# Minibinder variants against an Actinomycetota immunity protein

The target was immunity protein 50 of a polymorphic toxin system, from Actinomycetota.

Target sequence: MPKLEIASDEAWLDCLGVSPKAEDISGDEYVRELRIPVTDAEQVQITWDVTEDSVRVCHHRDGRIVFDLFREMATLLTVAKTGLGAELIIESGSNGWSGRARIQVSPAVSIEDTLLRS

Starting binder sequence: GKPGKSQTLNVEYDPDDDNIVYVKQYDDNKGELLLEKEMTKEELDELQEDLYDLFFEEASEEQKETVRMERKYRYDPANNDISMTVKFSYN

The two are predicted to dock like this:
């Protein structure tokens, strides 16, 4: 059974200038957190749990969560540079369905999410 | 064979109430507005689940492998405007 693969700490730093925290505010070592500043008022928070194979993406504006995306049965969380910014890819799936989310954090936050069920 | 089907939800987020969204639901094949309603984010989640299930149930066996939901969330900081589109389809 495939487990959740996460981009290396080097990849996060190289693409976004930030690193995941080894310790989350929950105190659970299996839960990691990455906070990506977008503007003075906006942040994208990525949280993942390698024991639950889950990824959560929260878009914060002025200290409030304005969008919350949660994915179970995640298999991949990666990051790559794009022309003018960076993007994250979350792949997920189980028997009978698959999903892919693409999160762009610069120049503005956008999320494209596709779920295919068969 | 059976023709494909597509519906789109256009969602605008209320800038002053984190729990409220404004939804327009369209039949893309006929170009018709099916529903225009203010609802909660929880109600929107339920609508999305119901539509996805309905599309899967309605699709023929050959179409089931093409059933999909596609969401595009976008924040426009210049206008403090948060919008999302959700498309449900099968071929």
């Amino acid at each position: 059974m495939p487990k959740l693969e996460i981009a290396s700490d080097e990849a996060w730093l190289d693409c976004l200038g930030v690193s995941p925290k080894a310790e989350d505010i929950s105190g659970d070592e299996y839960v990691r957190e990455l906070r990506i500043p977008v503007t003075d008022a906006e942040q994208v928070q990525i949280t993942w749990d390698v024991t639950e194979d889950s990824v959560r993406v929260c878009h914060h504006r002025d200290g409030r969560i304005v969008f919350d995306l949660f994915r179970e049965m995640a298999t991949l969380l990666t990051v790559a540079k794009t022309g003018l910014g960076a993007e994250l890819i979350i792949e997920s799936g189980s028997n009978g369905w698959s999903g892919r989310a693409r999160i762009q954090v610069s120049p503005a936050v956008s999320i494209e999410d596709t779920l295919l069920r068969s | 064979g059976k023709p494909g089907k597509s519906q789109t939800l256009n969602v605008e987020y209320d800038p002053d109430d984190d729990n409220i969204v404004y939804v327009k639901q369209y039949d893309d094949n006929k170009g018709e507005l099916l529903l225009e309603k203010e609802m909660t984010k929880e109600e929107l989640d339920e609508l999305q689940e119901d539509l996805y299930d309905l599309f899967f149930e309605e699709a023929s066996e050959e179409q089931k492998e093409t059933v999909r939901m596609e969401r595009k969330y976008r924040y426009d900081p210049a206008n403090n405007d948060i919008s999302m589109t959700v498309k449900f389809s099968y071929n």

All structures and outcomes below were predicted by computation, and none was checked by experiment.

## The pairing strand

The first candidate put asparagine in place of Tyr75, on the binder's fourth strand. For this swap, predicted binding was far lower than for the starting design, which remained the baseline. Tyr75 had rested against target Glu42, His59 and Arg61 while its backbone paired with target Val109. The variant could not be placed reliably on the target, probably because a small amide could not fill the space of the aromatic ring.

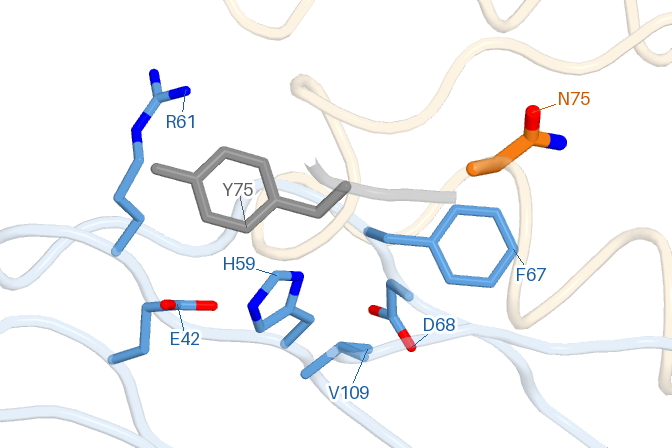
Asparagine (orange) in place of Tyr75 (gray), overlaid on the baseline pose, with target Glu42, His59, Arg61 and Val109 (blue). Each close-up shows one of several predicted models, with close polar atoms joined by dashes; the text follows the consensus of the predictions, so the two can differ.

One would expect the next candidate, with leucine in place of Met69, to bind about as tightly as the baseline. The backbone hydrogen bond to target Leu115 survived, but methionine's packing on that residue was lost, as were nearby contacts with target Thr114, Leu115 and Ser118. The strand pairing may have mattered more here than the side chain. Met69 stayed.

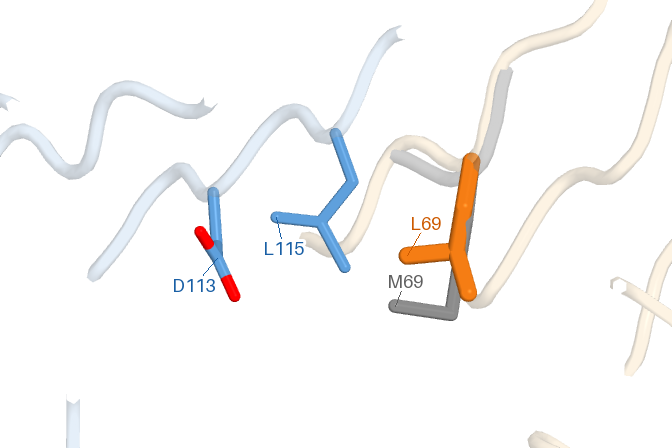
Leucine in place of Met69, with target Asp113 and Leu115.

## The helix beside the target's C-terminus

If tryptophan were put in place of Phe56, on the binder's helix, predicted binding would be essentially untouched. Phenylalanine had lain against target Arg117 and Ser118, whereas tryptophan met only Arg117. The larger ring found no new partner and was not kept.

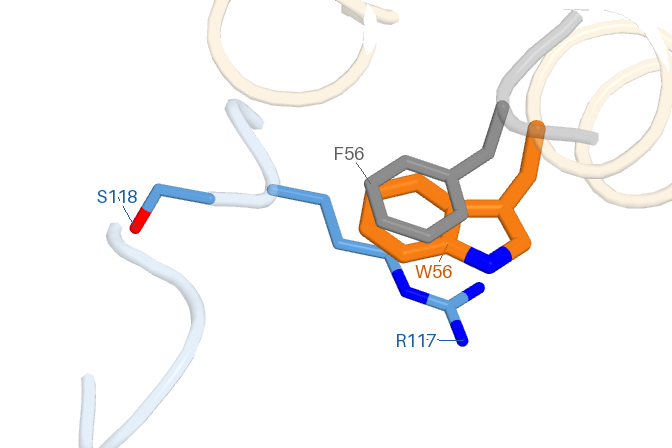
Tryptophan in place of Phe56, with target Arg117 and Ser118.

With tyrosine in place of Phe56, modelled binding was on par with the baseline. This ring also held on to target Arg117 and let go of Ser118, and its hydroxyl made no hydrogen bond to the target. Phenylalanine remained.

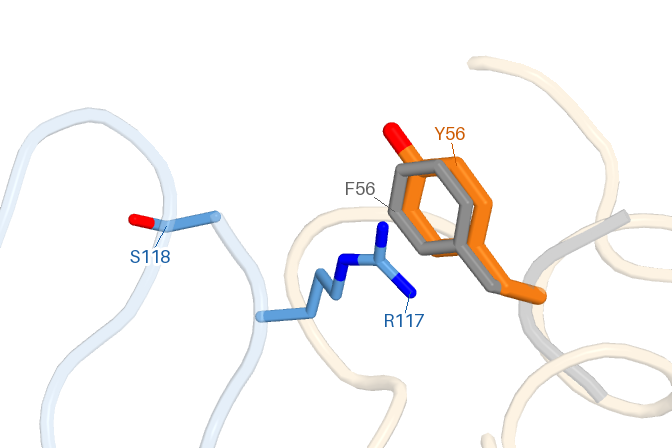
Tyrosine in place of Phe56, with target Arg117 and Ser118.

Once glutamate stood in place of Asp53, on the same helix, computed affinity was about unchanged. Both acids formed a salt bridge with target Arg117, whose flexible side chain could presumably accommodate either length. The baseline kept aspartate.

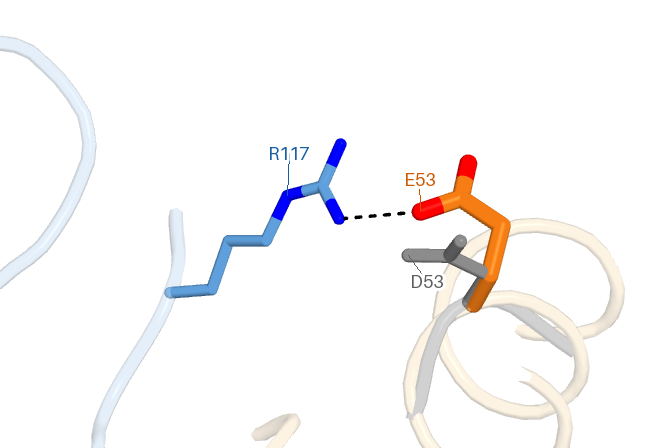
Glutamate in place of Asp53, with target Arg117.

## The pairing strand and the loop leading into it

For leucine in place of Lys64, in the binder loop before the fourth strand, predicted binding was steady. Lysine had only grazed target Arg117 and Ser118, and leucine grazed Arg117 alone. Elsewhere, binder Arg74 gained a salt bridge to target Glu112, while binder Tyr52 lost its hydrogen bond to target Leu115 and binder Phe56 left target Ser118. These shifts may have cancelled out, and the swap was dropped.

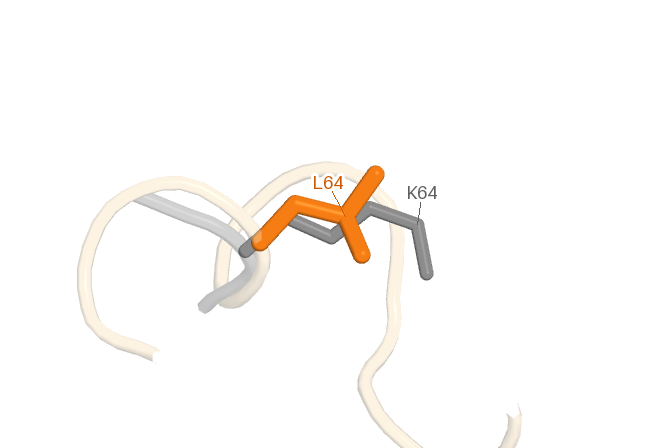
Leucine in place of Lys64, with no target residue near enough to draw.

A candidate with proline in place of the binder's Arg71 was expected to bind far more weakly than the baseline. Although close to the like charge of the target's own Arg71, this mid-strand arginine had held target Asp113 through both a salt bridge and a backbone hydrogen bond. Proline has neither a charge nor a backbone NH, and it fits poorly within a sheet, so it probably disrupted the pairing. No dependable bound arrangement emerged, and arginine was retained.

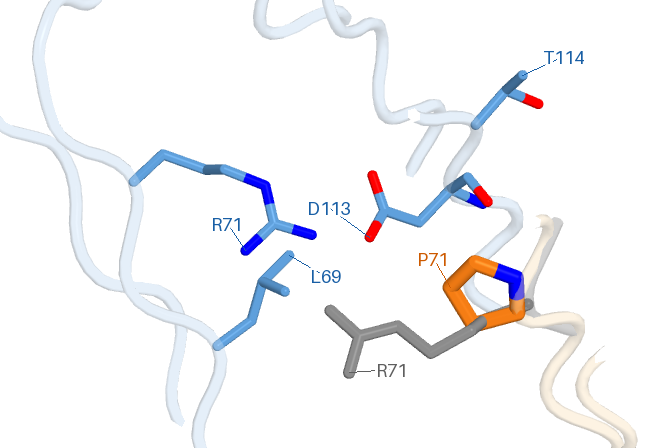
Proline in place of binder Arg71, overlaid on the baseline pose, with target Leu69, Arg71, Asp113 and Thr114.

## Along the target's C-terminal strand

If phenylalanine were put in place of Tyr52, on the helix, binding would be improved, according to the prediction. Tyrosine had hydrogen bonded to the backbone of target Leu115 and Arg117 as well as packing against both. Phenylalanine kept only the packing. Burying a hydroxyl means stripping water from it, and these hydrogen bonds may not have repaid that cost, though the contacts alone did not explain the gain. This candidate became the baseline.

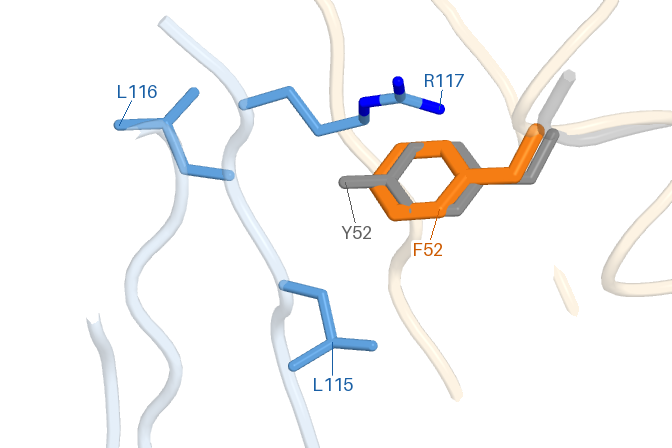
Phenylalanine in place of Tyr52, with target Leu115, Leu116 and Arg117.

Computed binding with lysine in place of Arg74 matched that of the new baseline. At this fourth-strand position, either residue merely brushed target Val109 and Ser110. The swap preserved the charge at a site with little contact, and it was not carried forward.

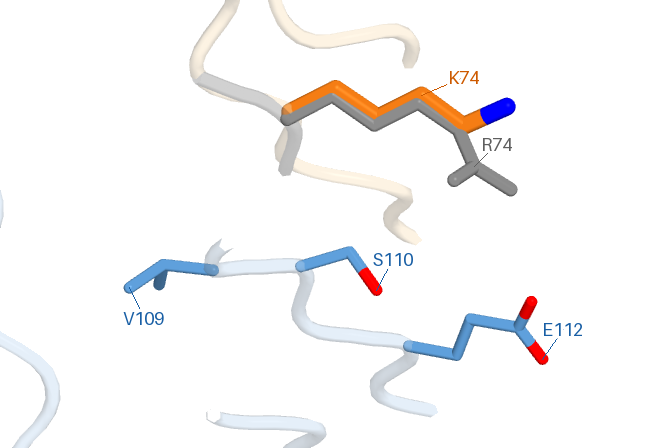
Lysine in place of Arg74, with target Val109, Ser110 and Glu112.

Once proline was in place of Glu65, predicted affinity was higher. Glutamate had only skimmed target Leu116, Arg117 and Ser118, and proline skimmed the latter two. The new packing came from its neighbours: binder Thr66 on target Leu116, and binder Arg68 on target Thr114. Proline restricts the backbone, and in this loop it may have steadied the approach to the pairing strand. Pro65 joined Phe52 in the baseline.

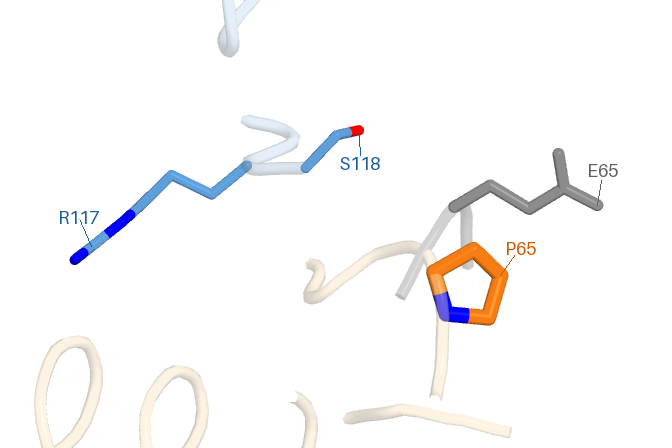
Proline in place of Glu65, with target Arg117 and Ser118.

For glutamate in place of Asp53, now tried alongside Phe52 and Pro65, modelled binding held steady. The salt bridge to target Arg117 persisted as before, again suggesting that charge counted for more than length. Asp53 stayed.

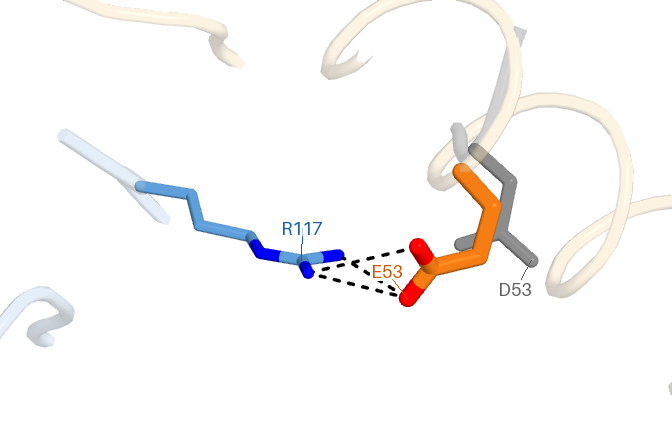
Glutamate in place of Asp53, shown with target Arg117.

## The fifth strand and an N-terminal loop

One would expect the candidate with alanine in place of Ile82, on the fifth strand, to bind more tightly than the baseline. Isoleucine had pressed against target Val66, while alanine hardly reached that residue or target Arg61. However, binder Tyr13 and Tyr73 now packed against Val66, and binder Lys41 gained a hydrogen bond to the backbone of target Ile65. Binder Arg68 lost its contact with target Thr114. Removing a branched side chain plausibly let the surrounding surfaces settle closer together, and Ala82 entered the baseline.

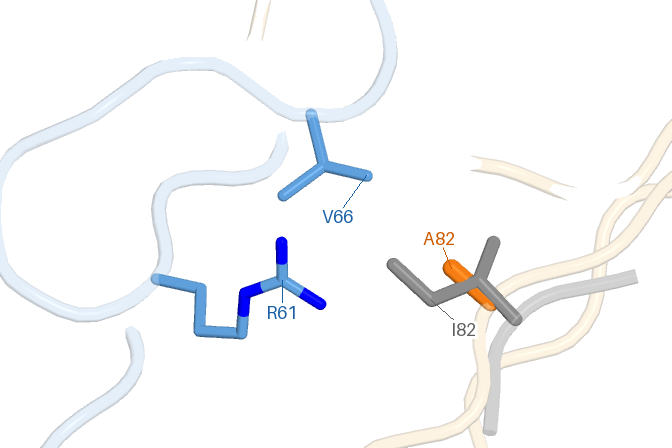
Alanine in place of Ile82, with target Arg61 and Val66.

If aspartate were put in place of Asn19, binding would be expected to stay much the same. Neither residue made a lasting contact with the target from this binder loop, so the added charge had no evident partner. The swap was left out.

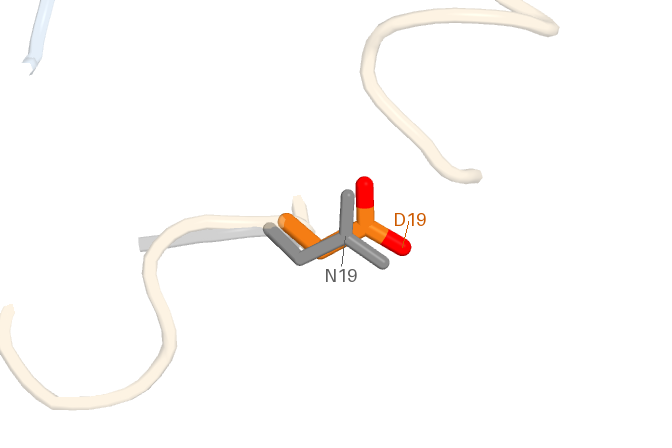
Aspartate in place of Asn19, with no target residue near enough to draw.

## The helix at target Arg117 and Ser118

With valine in place of Phe56, predicted binding was level with the baseline. Valine still touched target Arg117 but no longer Ser118. Meanwhile, binder Arg68 regained target Thr114, and binder Arg74 formed a salt bridge with target Glu112. An aromatic ring seemed dispensable here, although the baseline kept it.

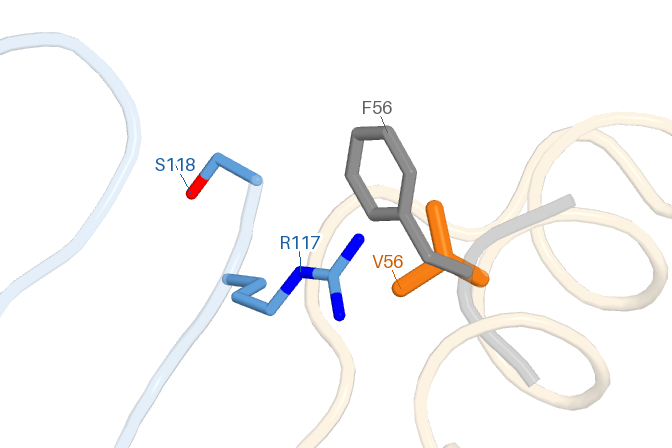
Valine in place of Phe56, with target Arg117 and Ser118.

Once glutamate was in place of Phe56, computed affinity was effectively unchanged. It lay along target Arg117 and added a salt bridge to it, while giving up Ser118. Binder Asp53 already paired with that arginine, so a second acid may have had little to add. The swap was not adopted.

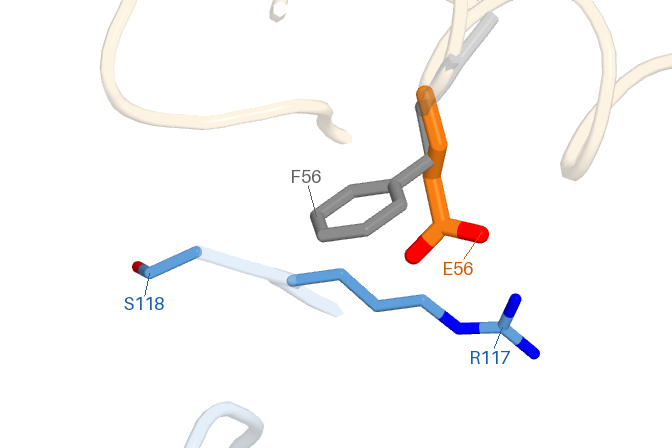
Glutamate in place of Phe56, with target Arg117 and Ser118.

For tyrosine in place of Phe56, repeated on the current baseline, predicted binding was steady. This time the ring kept both target Arg117 and Ser118 and added a hydrogen bond to the Ser118 backbone. Water probably competes well for such a bond at the end of a chain. Phe56 remained.

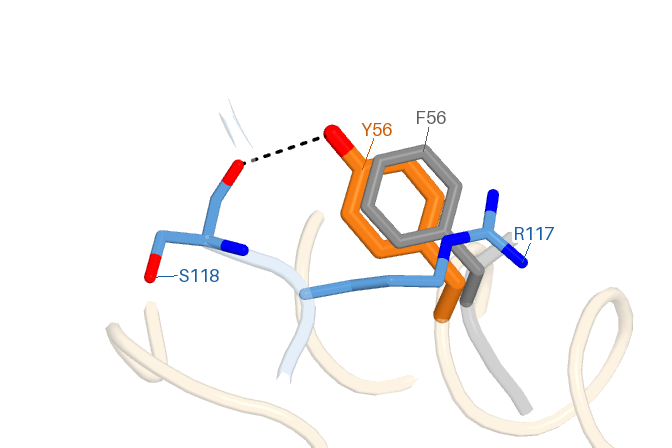
Tyrosine in place of Phe56, shown with target Arg117 and Ser118.

## The flanking contacts and the pairing strand

The candidate with glutamine in place of Asp18 was expected to bind just as tightly as the baseline. This loop aspartate leaned on target Arg64, though the salt bridge they had shared in the starting design was already gone. Glutamine instead hydrogen bonded to the backbone of target Ile65, and binder Asn80 lost its hydrogen bond to target Arg61. The trade appeared even, and Asp18 stayed.

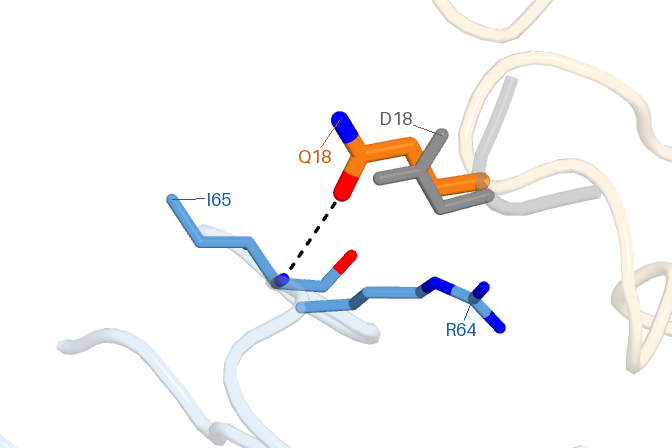
Glutamine in place of Asp18, with target Arg64 and Ile65.

If glutamate were put in place of Met69, modelled binding would be largely untouched. Glutamate preserved both the backbone hydrogen bond and the packing with target Leu115, but brought a negative charge near target Asp113. A salt bridge gained between binder Arg74 and target Glu112 may have offset any repulsion. Methionine was retained.

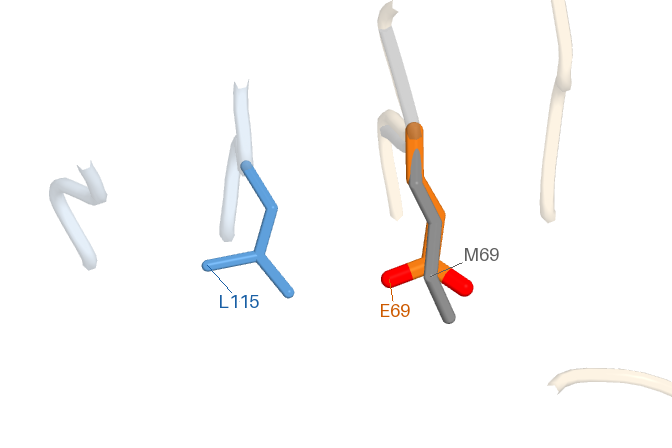
Glutamate in place of Met69, with target Leu115.

With aspartate in place of Asn80, on the fifth strand, predicted binding was on par with the baseline. Asparagine had both hydrogen bonded to and rested against target Arg61, and aspartate replaced these contacts with a salt bridge. The two ways of engaging the arginine seemed about equivalent, so the baseline stood.

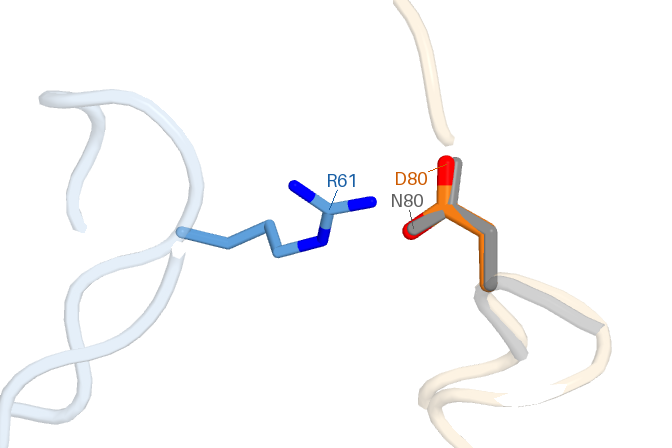
Aspartate in place of Asn80, with target Arg61.

## The whole interface

The best design carried phenylalanine in place of Tyr52, proline in place of Glu65 and alanine in place of Ile82. It was predicted to bind far better than the starting design, with a confidently modelled interface.

Final binder sequence: GKPGKSQTLNVEYDPDDDNIVYVKQYDDNKGELLLEKEMTKEELDELQEDLFDLFFEEASEEQKPTVRMERKYRYDPANNDASMTVKFSYN

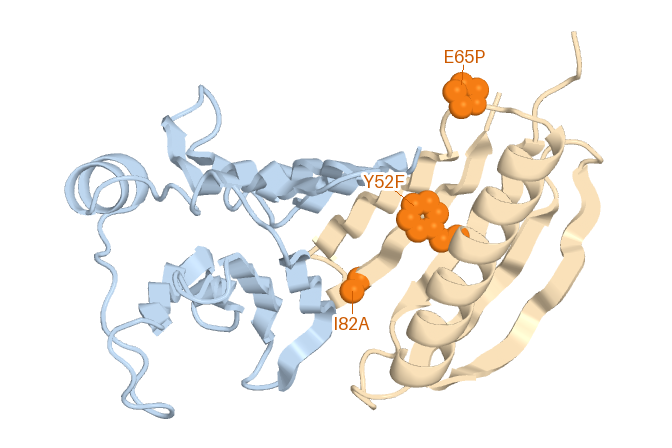
The final complex, with the target in pale blue, the binder in pale orange, and the Phe52, Pro65 and Ala82 side chains as orange spheres.

The predictions favored a binder strand that paired with the target's C-terminal strand, joining the backbones of binder Val67, Met69, Arg71, Tyr73 and Tyr75 to target Arg117, Leu115, Asp113, Ile111 and Val109, respectively. Along it, they favored a large aromatic residue at binder position 75, against target Glu42, His59 and Arg61, and a strand-compatible residue at 71, where arginine also complemented target Asp113. Binder Tyr73 and Met84 covered target Phe67, although neither was varied.

Around that strand, the models preferred a ring without a hydroxyl at binder position 52, proline in the loop at 65, and a small side chain at 82, which apparently left room for binder Tyr13 and Tyr73 at target Val66. Either acid served at position 53, while position 56 accepted aromatic, branched and acidic side chains, all of which touched target Arg117. The changes to avoid were proline within the pairing strand and a small polar residue in place of Tyr75. An extra salt bridge or hydrogen bond at the margins was not enough to raise predicted affinity.